The target was a bacterial nucleotidyltransferase domain-containing protein. Its binding site combined strand and loop residues, including several tyrosines, with a helical region rich in arginine and lysine.

Target sequence: MKTCIVPLFTELISIAMKTVGLAEPLRDALAPLAAKITAAFAYGSVAKRSDTAISNIDLMVISDSVIYADVYAALEPVSSRLGRTVNPTVYRRQQLARRVKKGAAFTTRVLQQPKIWLIGSEDVLPA

Starting design, a 65-residue minibinder: ESKSEVYSAAMSLIQQLAEENGISEEITDKVMDIIEKIIEKGGFTSEEMKKIARKMIARIVKAMQ

Folding the sequences together gives this model.
Amino acid sequence: MKTCIVPLFTELISIAMKTVGLAEPLRDALAPLAAKITAAFAYGSVAKRSDTAISNIDLMVISDSVIYADVYAALEPVSSRLGRTVNPTVYRRQQLARRVKKGAAFTTRVLQQPKIWLIGSEDVLPA
Amino acid sequence: ESKSEVYSAAMSLIQQLAEENGISEEITDKVMDIIEKIIEKGGFTSEEMKKIARKMIARIVKAMQ
């Protein structure tokens, strides 16, 4: 009896930790940049709770000053520790607004998905 | 592999390469537009789309020289 319950409990803890546990290490990794980041969130399979332990972690970062290289470098230690690739995308606020306004597929799809907010909130996203 | 995963991988790589090569936001937007049209037709993996994106960026870089 005890042996059957232990694997189930471990699986349940793993599921809970995937969503809640990922947000804090990702926030911590971005903390040196946080004053320059308007918003940052995870989306995709992690935010939908359909990911596996090896699924990529998809992030969108909105900033008028932080560049792709800054984000990639900040996330590399946590990516290595988790054994998971992080795919960041970085948009300036007006760039994101322009792409959403013209109905660009990627940004439209991302903004309609569930999100795990790391920095900021829905309020800063274009309508 | 889902279409969402293909998008995320391709767009991340496009931004990386555009930044590394000093490609303007305007031109980067056009590359993203073309890649989105290809992804929407379907049938391509993340690796295939990344290969296409690399080829497009390489040609742009050559034209900038």

The binder's first helix lay across the target's strands and aromatic side chains, while its second faced the basic region. All structures and outcomes here came from a prediction model, and real binding may differ.

## Candidate 1: Met11

Mutating methionine 11 to phenylalanine probably impaired binding, as modelled. Both side chains packed against the target's Phe106 from the first helix, so the ring gained no new partner. Elsewhere, binder Tyr7 lost contact with target Ala105, and binder Asp29 lost a backbone hydrogen bond to target Arg99. Flexible methionine may have fitted more easily.

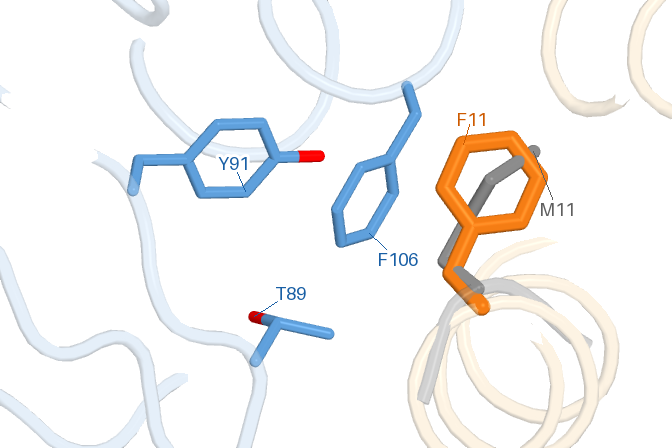
Methionine 11 to phenylalanine beside Thr89, Tyr91 and Phe106, with the old side chain gray, the new one orange and target residues blue. In every panel, a dashed line is a polar contact in that particular model; some don't hold up in repeat predictions, and the text doesn't count them.

## Candidate 2: Glu36

Glutamate 36 to asparagine was predicted to be highly unfavorable for binding. From the second helix, glutamate had formed a salt bridge with the target's Arg99, packed against Ala104 and Ala105, and hydrogen-bonded to the backbone of Ala105 and Phe106. The variant could not be placed reliably on the target. Shorter and uncharged, asparagine presumably could not sustain this network.

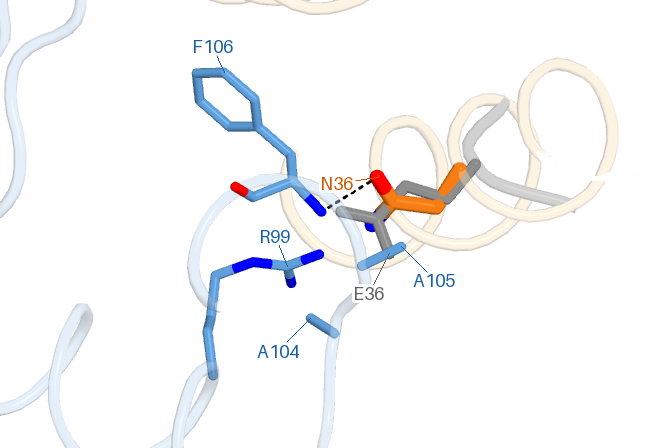
Glutamate 36 to asparagine, with target Arg99, Ala104, Ala105 and Phe106.

## Candidate 3: Asp29

In silico, changing aspartate 29 to glutamine sent affinity far below the baseline. This second-helix aspartate had paired with the target's Arg98 and Arg99. Glutamine can hydrogen-bond but cannot offset their charge, which may explain why no dependable binding arrangement emerged.

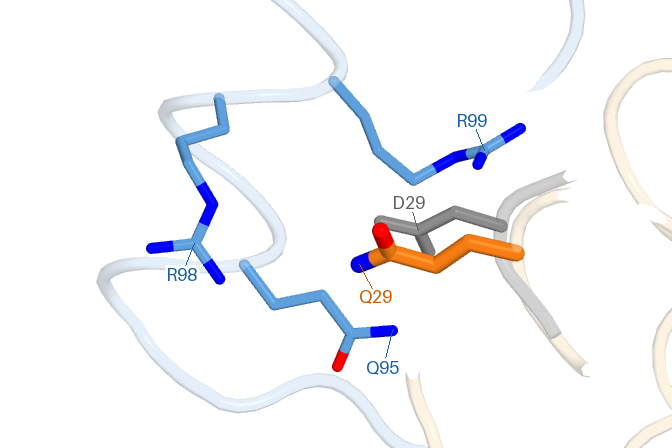
Aspartate 29 to glutamine, with target Gln95, Arg98 and Arg99.

## Candidate 4: Asp33

I'd call aspartate 33 to serine a heavy loss for predicted binding. One turn beyond Asp29, this aspartate had formed salt bridges with the target's Arg99 and Lys102. A small hydroxyl was apparently a poor substitute for the carboxylate, and the modelled complex became uncertain.

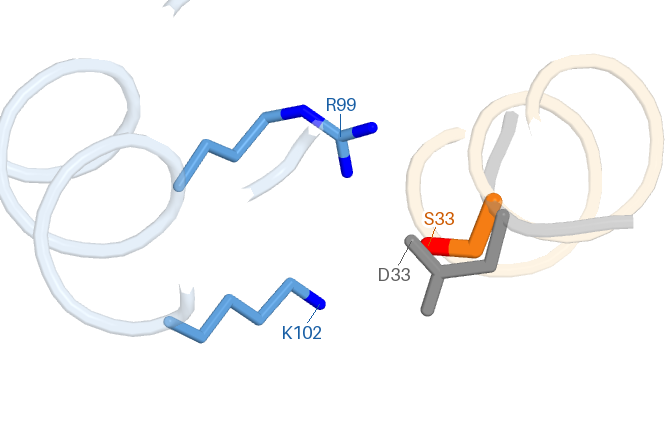
Aspartate 33 to serine, with target Arg99 and Lys102.

## Candidate 5: Ala9

Alanine 9 to arginine was predicted to weaken binding. At the interface's edge on the first helix, alanine had only grazed the target's Asn87, and arginine merely brushed Asn56 as well. Binder Glu40 also stopped packing against target Ala105. These small changes did not clearly explain the decline.

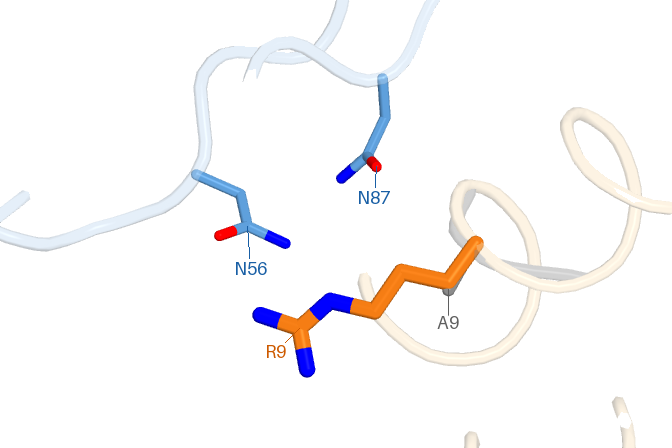
Alanine 9 to arginine, with target Asn56 and Asn87.

## Candidate 6: Ser4

Serine 4 to phenylalanine was strongly unfavorable for computed binding. Near the start of the first helix, serine had hydrogen-bonded to the target's Gln113. The ring instead packed against Arg109, Val110 and Gln113, while binder Lys3 stopped packing against Arg109. Despite its wider contact, the rigid ring may have suited the space poorly.

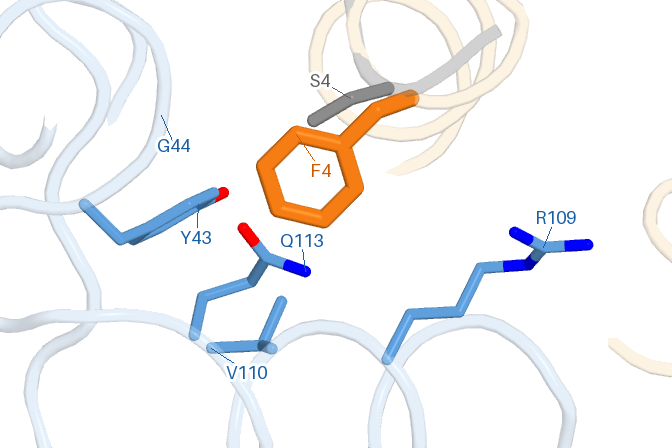
Serine 4 to phenylalanine, with target Tyr43, Gly44, Arg109, Val110 and Gln113.

## Candidate 7: Ser12

With serine 12 changed to alanine, modelled affinity fell sharply relative to the baseline. Midway along the first helix, serine had hydrogen-bonded to the target's Tyr68 and the backbone of Pro88. Alanine kept only the packing against Asn87, and binder Gln15 lost its contact with Tyr68. The hydroxyl appeared to hold this polar junction together.

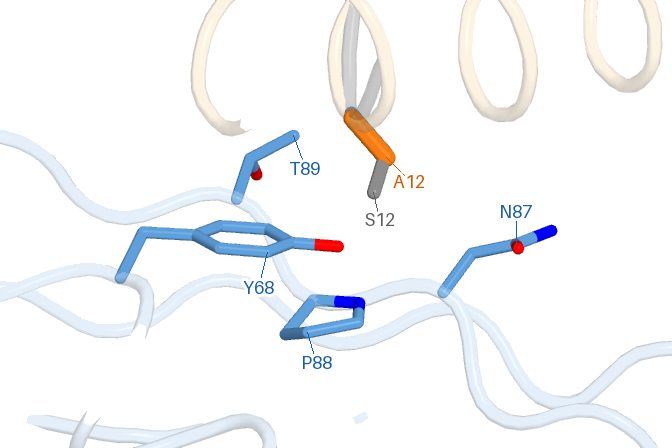
Serine 12 to alanine, with target Tyr68, Asn87, Pro88 and Thr89.

## Candidate 8: Tyr7

I'd count tyrosine 7 to arginine as a major setback for predicted binding. The first-helix tyrosine had rested against the target's Ala105, Phe106 and Arg109, whereas the variant found no convincing position on the target. Removing the ring and bringing positive charge near Arg109 could both have contributed.

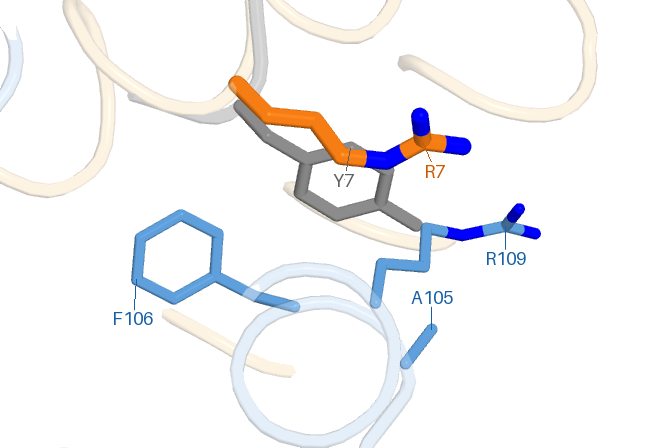
Tyrosine 7 to arginine, with target Ala105, Phe106 and Arg109.

## Candidate 9: Asp29

Aspartate 29 to serine severely impaired modelled binding. Serine lacked the charge that had engaged the target's Arg98 and Arg99, and the binder's placement again became unreliable. Since both a longer and a shorter neutral side chain fared badly, charge seemed to matter more than size.

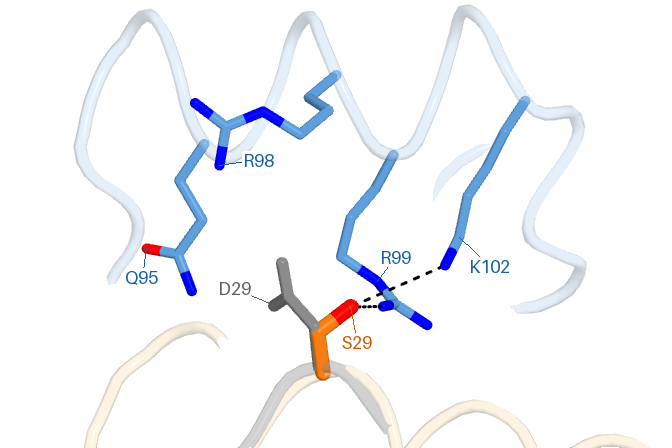
Aspartate 29 to serine, with target Gln95, Arg98, Arg99 and Lys102.

## Candidate 10: Glu36

Glutamate 36 to tyrosine was expected to be very unfavorable for binding. No trustworthy complex was obtained. Tyrosine had ample length, but its neutral ring was unlikely to replace a carboxylate that both paired with the target's Arg99 and accepted hydrogen bonds from the backbone of Ala105 and Phe106.

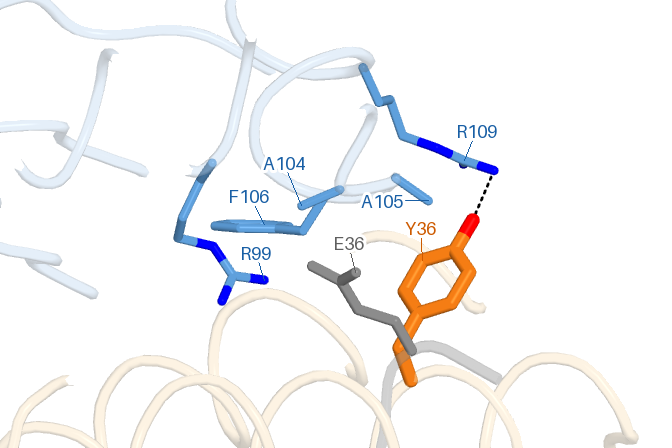
Glutamate 36 to tyrosine, with target Arg99, Ala104, Ala105, Phe106 and Arg109.

## Candidate 11: Ser4

In silico, serine 4 to leucine improved affinity over the baseline. Leucine traded the hydrogen bond to the target's Gln113 for packing against Tyr43 and Gln113. It reached Tyr43, as phenylalanine had not, suggesting that shape mattered alongside hydrophobicity. The gain came even though binder Lys3 stopped packing against target Arg109 and binder Asp29 lost its backbone hydrogen bond to target Arg99. This variant became the baseline.

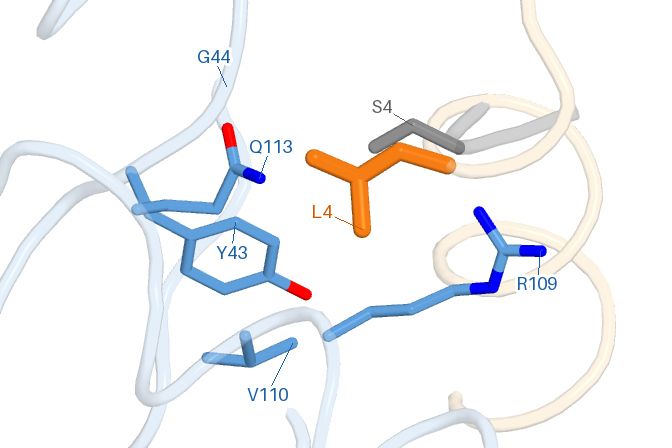
Serine 4 to leucine, with target Tyr43, Gly44, Arg109, Val110 and Gln113.

## Candidate 12: Tyr7

I'd call tyrosine 7 to threonine a loss for modelled binding. Threonine still touched the target's Phe106 but gave up Ala105 and Arg109. Binder Leu4 picked up contact with Phe106, and binder Lys3 no longer sat near the like-charged Arg109, but binder Glu40 lost Ala105. These adjustments apparently could not replace the ring's broad surface.

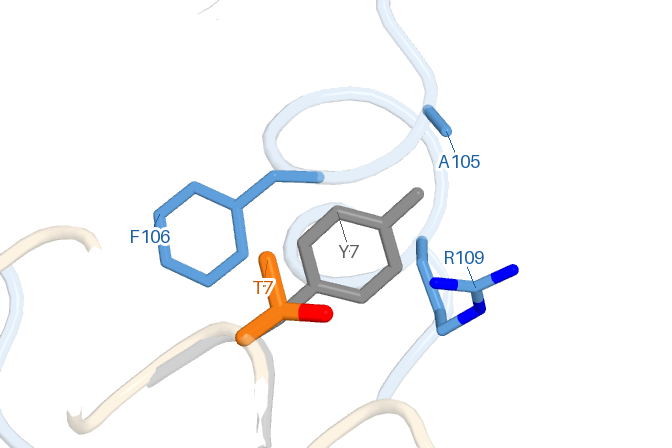
Tyrosine 7 to threonine, with target Ala105, Phe106 and Arg109.

## Candidate 13: Asp33

Aspartate 33 to tryptophan was predicted to reduce binding. Salt bridges to the target's Arg99 and Lys102 gave way to packing against Lys102 and Ala104. The large ring may have offered partial compensation for the missing charge, but the baseline was kept.

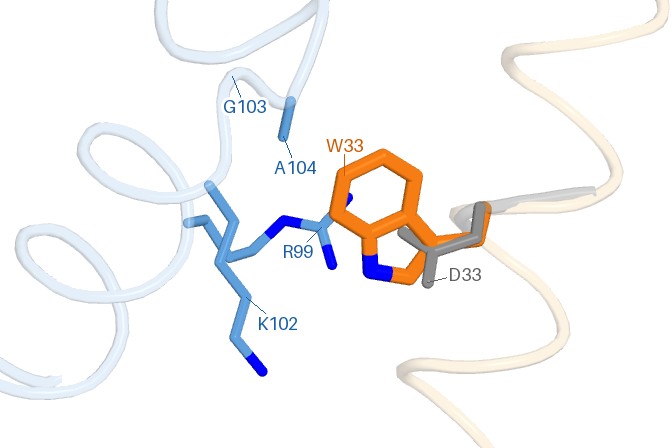
Aspartate 33 to tryptophan, with target Arg99, Lys102, Gly103 and Ala104.

## Candidate 14: Glu19

Glutamate 19 to lysine was markedly unfavorable for predicted binding. Late in the first helix, glutamate had packed against the target's Ile67 and Tyr68 and hydrogen-bonded to the backbone of Tyr68 and Ala69. Lysine made no lasting contact. Backbone NH groups at the start of a helix suit a carboxylate, and lysine's ammonium group could not have accepted their hydrogen bonds.

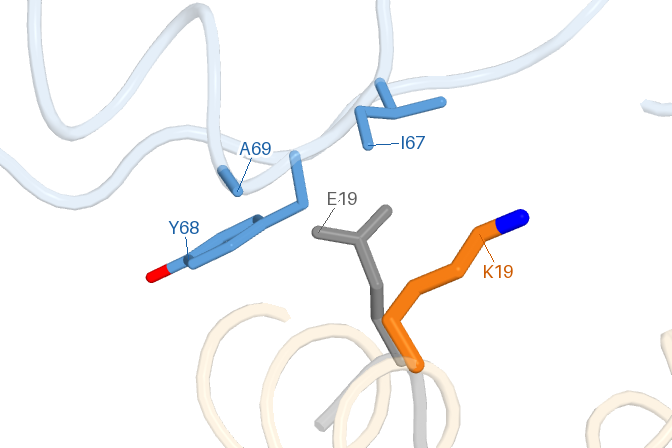
Glutamate 19 to lysine, with target Ile67, Tyr68 and Ala69.

## Candidate 15: Asp33

Computed affinity declined steeply from the baseline when aspartate 33 was changed to arginine. The salt bridges to the target's Arg99 and Lys102 disappeared, and arginine, probably repelled by them, settled on no other partner. Small, aromatic and basic replacements had now all fallen short of the acid.

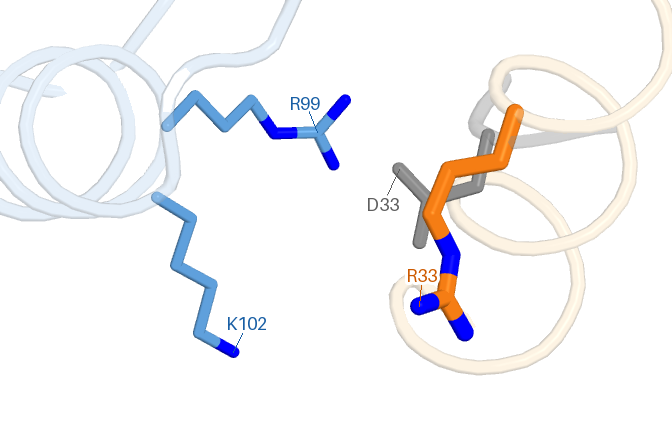
Aspartate 33 to arginine, with target Arg99 and Lys102.

## Candidate 16: Glu36

I'd judge glutamate 36 to serine a step backward for predicted binding. Serine only skimmed the target's Ala105, losing the Arg99 salt bridge and the backbone hydrogen bonds, although binder Asp29 gained a hydrogen bond to target Gln95. The decline was milder than with asparagine or tyrosine, but those were made on a different baseline, so serine itself was not necessarily better tolerated.

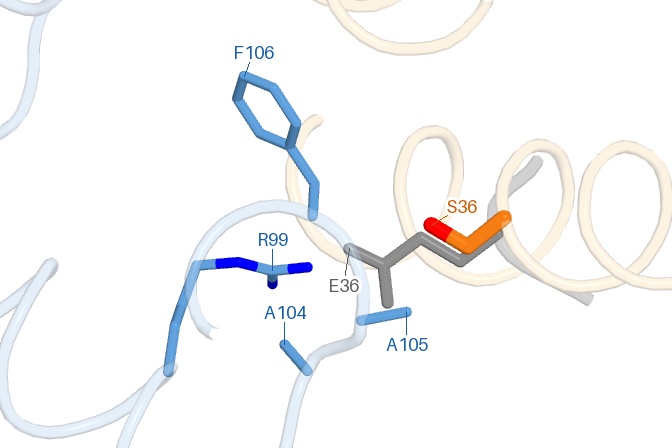
Glutamate 36 to serine, with target Arg99, Ala104, Ala105 and Phe106.

## Candidate 17: Glu25

Glutamate 25 to arginine was expected to damage binding greatly. Early in the second helix, glutamate had formed salt bridges with the target's Arg92 and Arg98 and packed against Gln95. The new arginine lay against Arg92 alone, presumably replacing attraction with repulsion.

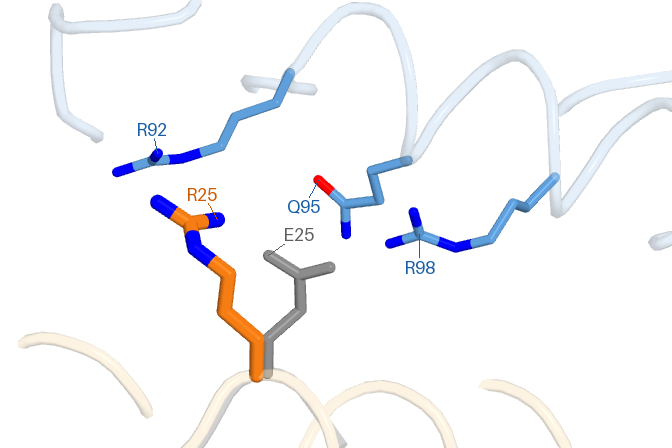
Glutamate 25 to arginine, with target Arg92, Gln95 and Arg98.

## Candidate 18: Ser8

Serine 8 to alanine was predicted to be favorable for binding. This first-helix serine had hydrogen-bonded to the target's Tyr43 and packed against Asp58, whereas alanine packed against both. Alanine favors helices and costs less to shield from water, which may have outweighed the lost bond. The same substitution had been costly at position 12, so each hydroxyl's value seemed to depend on its surroundings. The mutation joined Leu4 in the baseline.

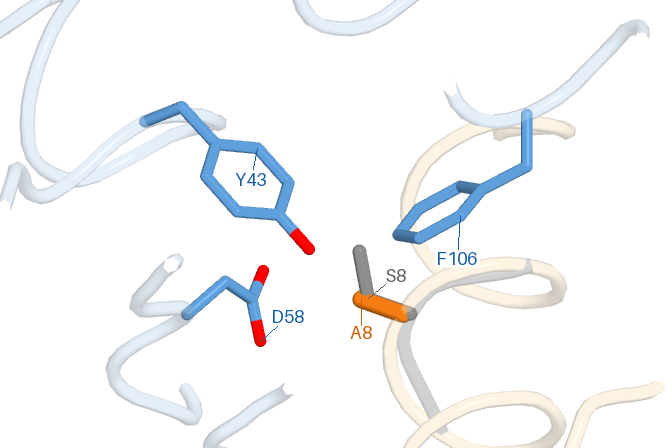
Serine 8 to alanine, with target Tyr43, Asp58 and Phe106.

## Candidate 19: Tyr7

In silico, tyrosine 7 to threonine lowered affinity far below the updated baseline. Tyrosine had packed against the target's Phe106 and Arg109, while threonine reached only Phe106. The binder's Leu4 and Ala8 gained contact with Phe106, and its Asp29 hydrogen-bonded to target Gln95. As before, binder Lys3 no longer lay near Arg109 and binder Glu40 lost Ala105. The contacts did not reveal why the penalty was larger this time.

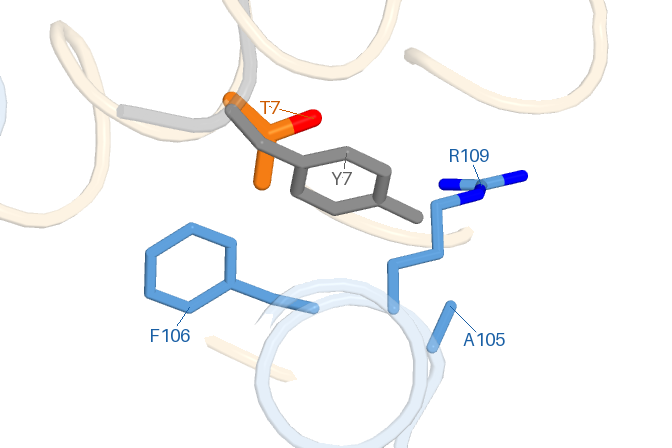
Tyrosine 7 to threonine, with target Ala105, Phe106 and Arg109.

## What the target favored

The best design was candidate 18, which carried serine 4 to leucine and serine 8 to alanine. Its interface was modelled with confidence, and its predicted binding was far better than that of the starting design.

Final sequence: ESKLEVYAAAMSLIQQLAEENGISEEITDKVMDIIEKIIEKGGFTSEEMKKIARKMIARIVKAMQ

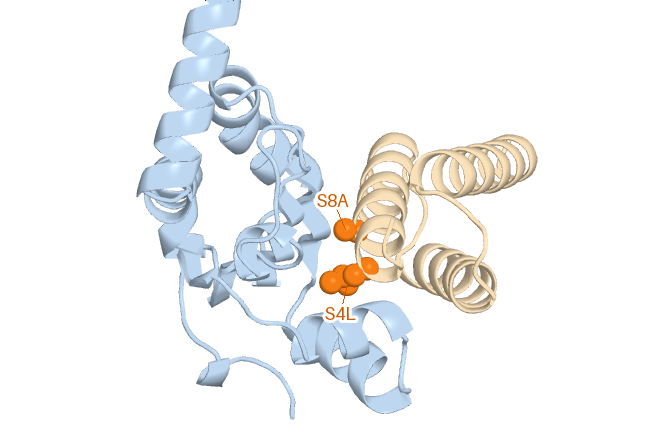
The final complex, with the target pale blue, the binder pale orange and the side chains that differ from the start as orange spheres.

On the binder's first helix, the predictions favored leucine at position 4 and alanine at 8 against the target's Tyr43, with tyrosine at 7 and methionine at 11 against its Phe106. They favored serine's hydroxyl at 12 for the target's Tyr68 and Pro88, and glutamate at 19 for the backbone of Tyr68 and Ala69. Binder Gln15, Gln16, Met32 and Glu40 also made contact but were never varied.

On the second helix, the predictions favored acids: Glu25, Asp29, Asp33 and Glu36, facing the target's Arg92, Arg98, Arg99 and Lys102. They argued against neutralizing or reversing those charges, putting phenylalanine at 4 or 11, removing the ring at 7 or the hydroxyl at 12, and placing basic side chains at 9 or 19.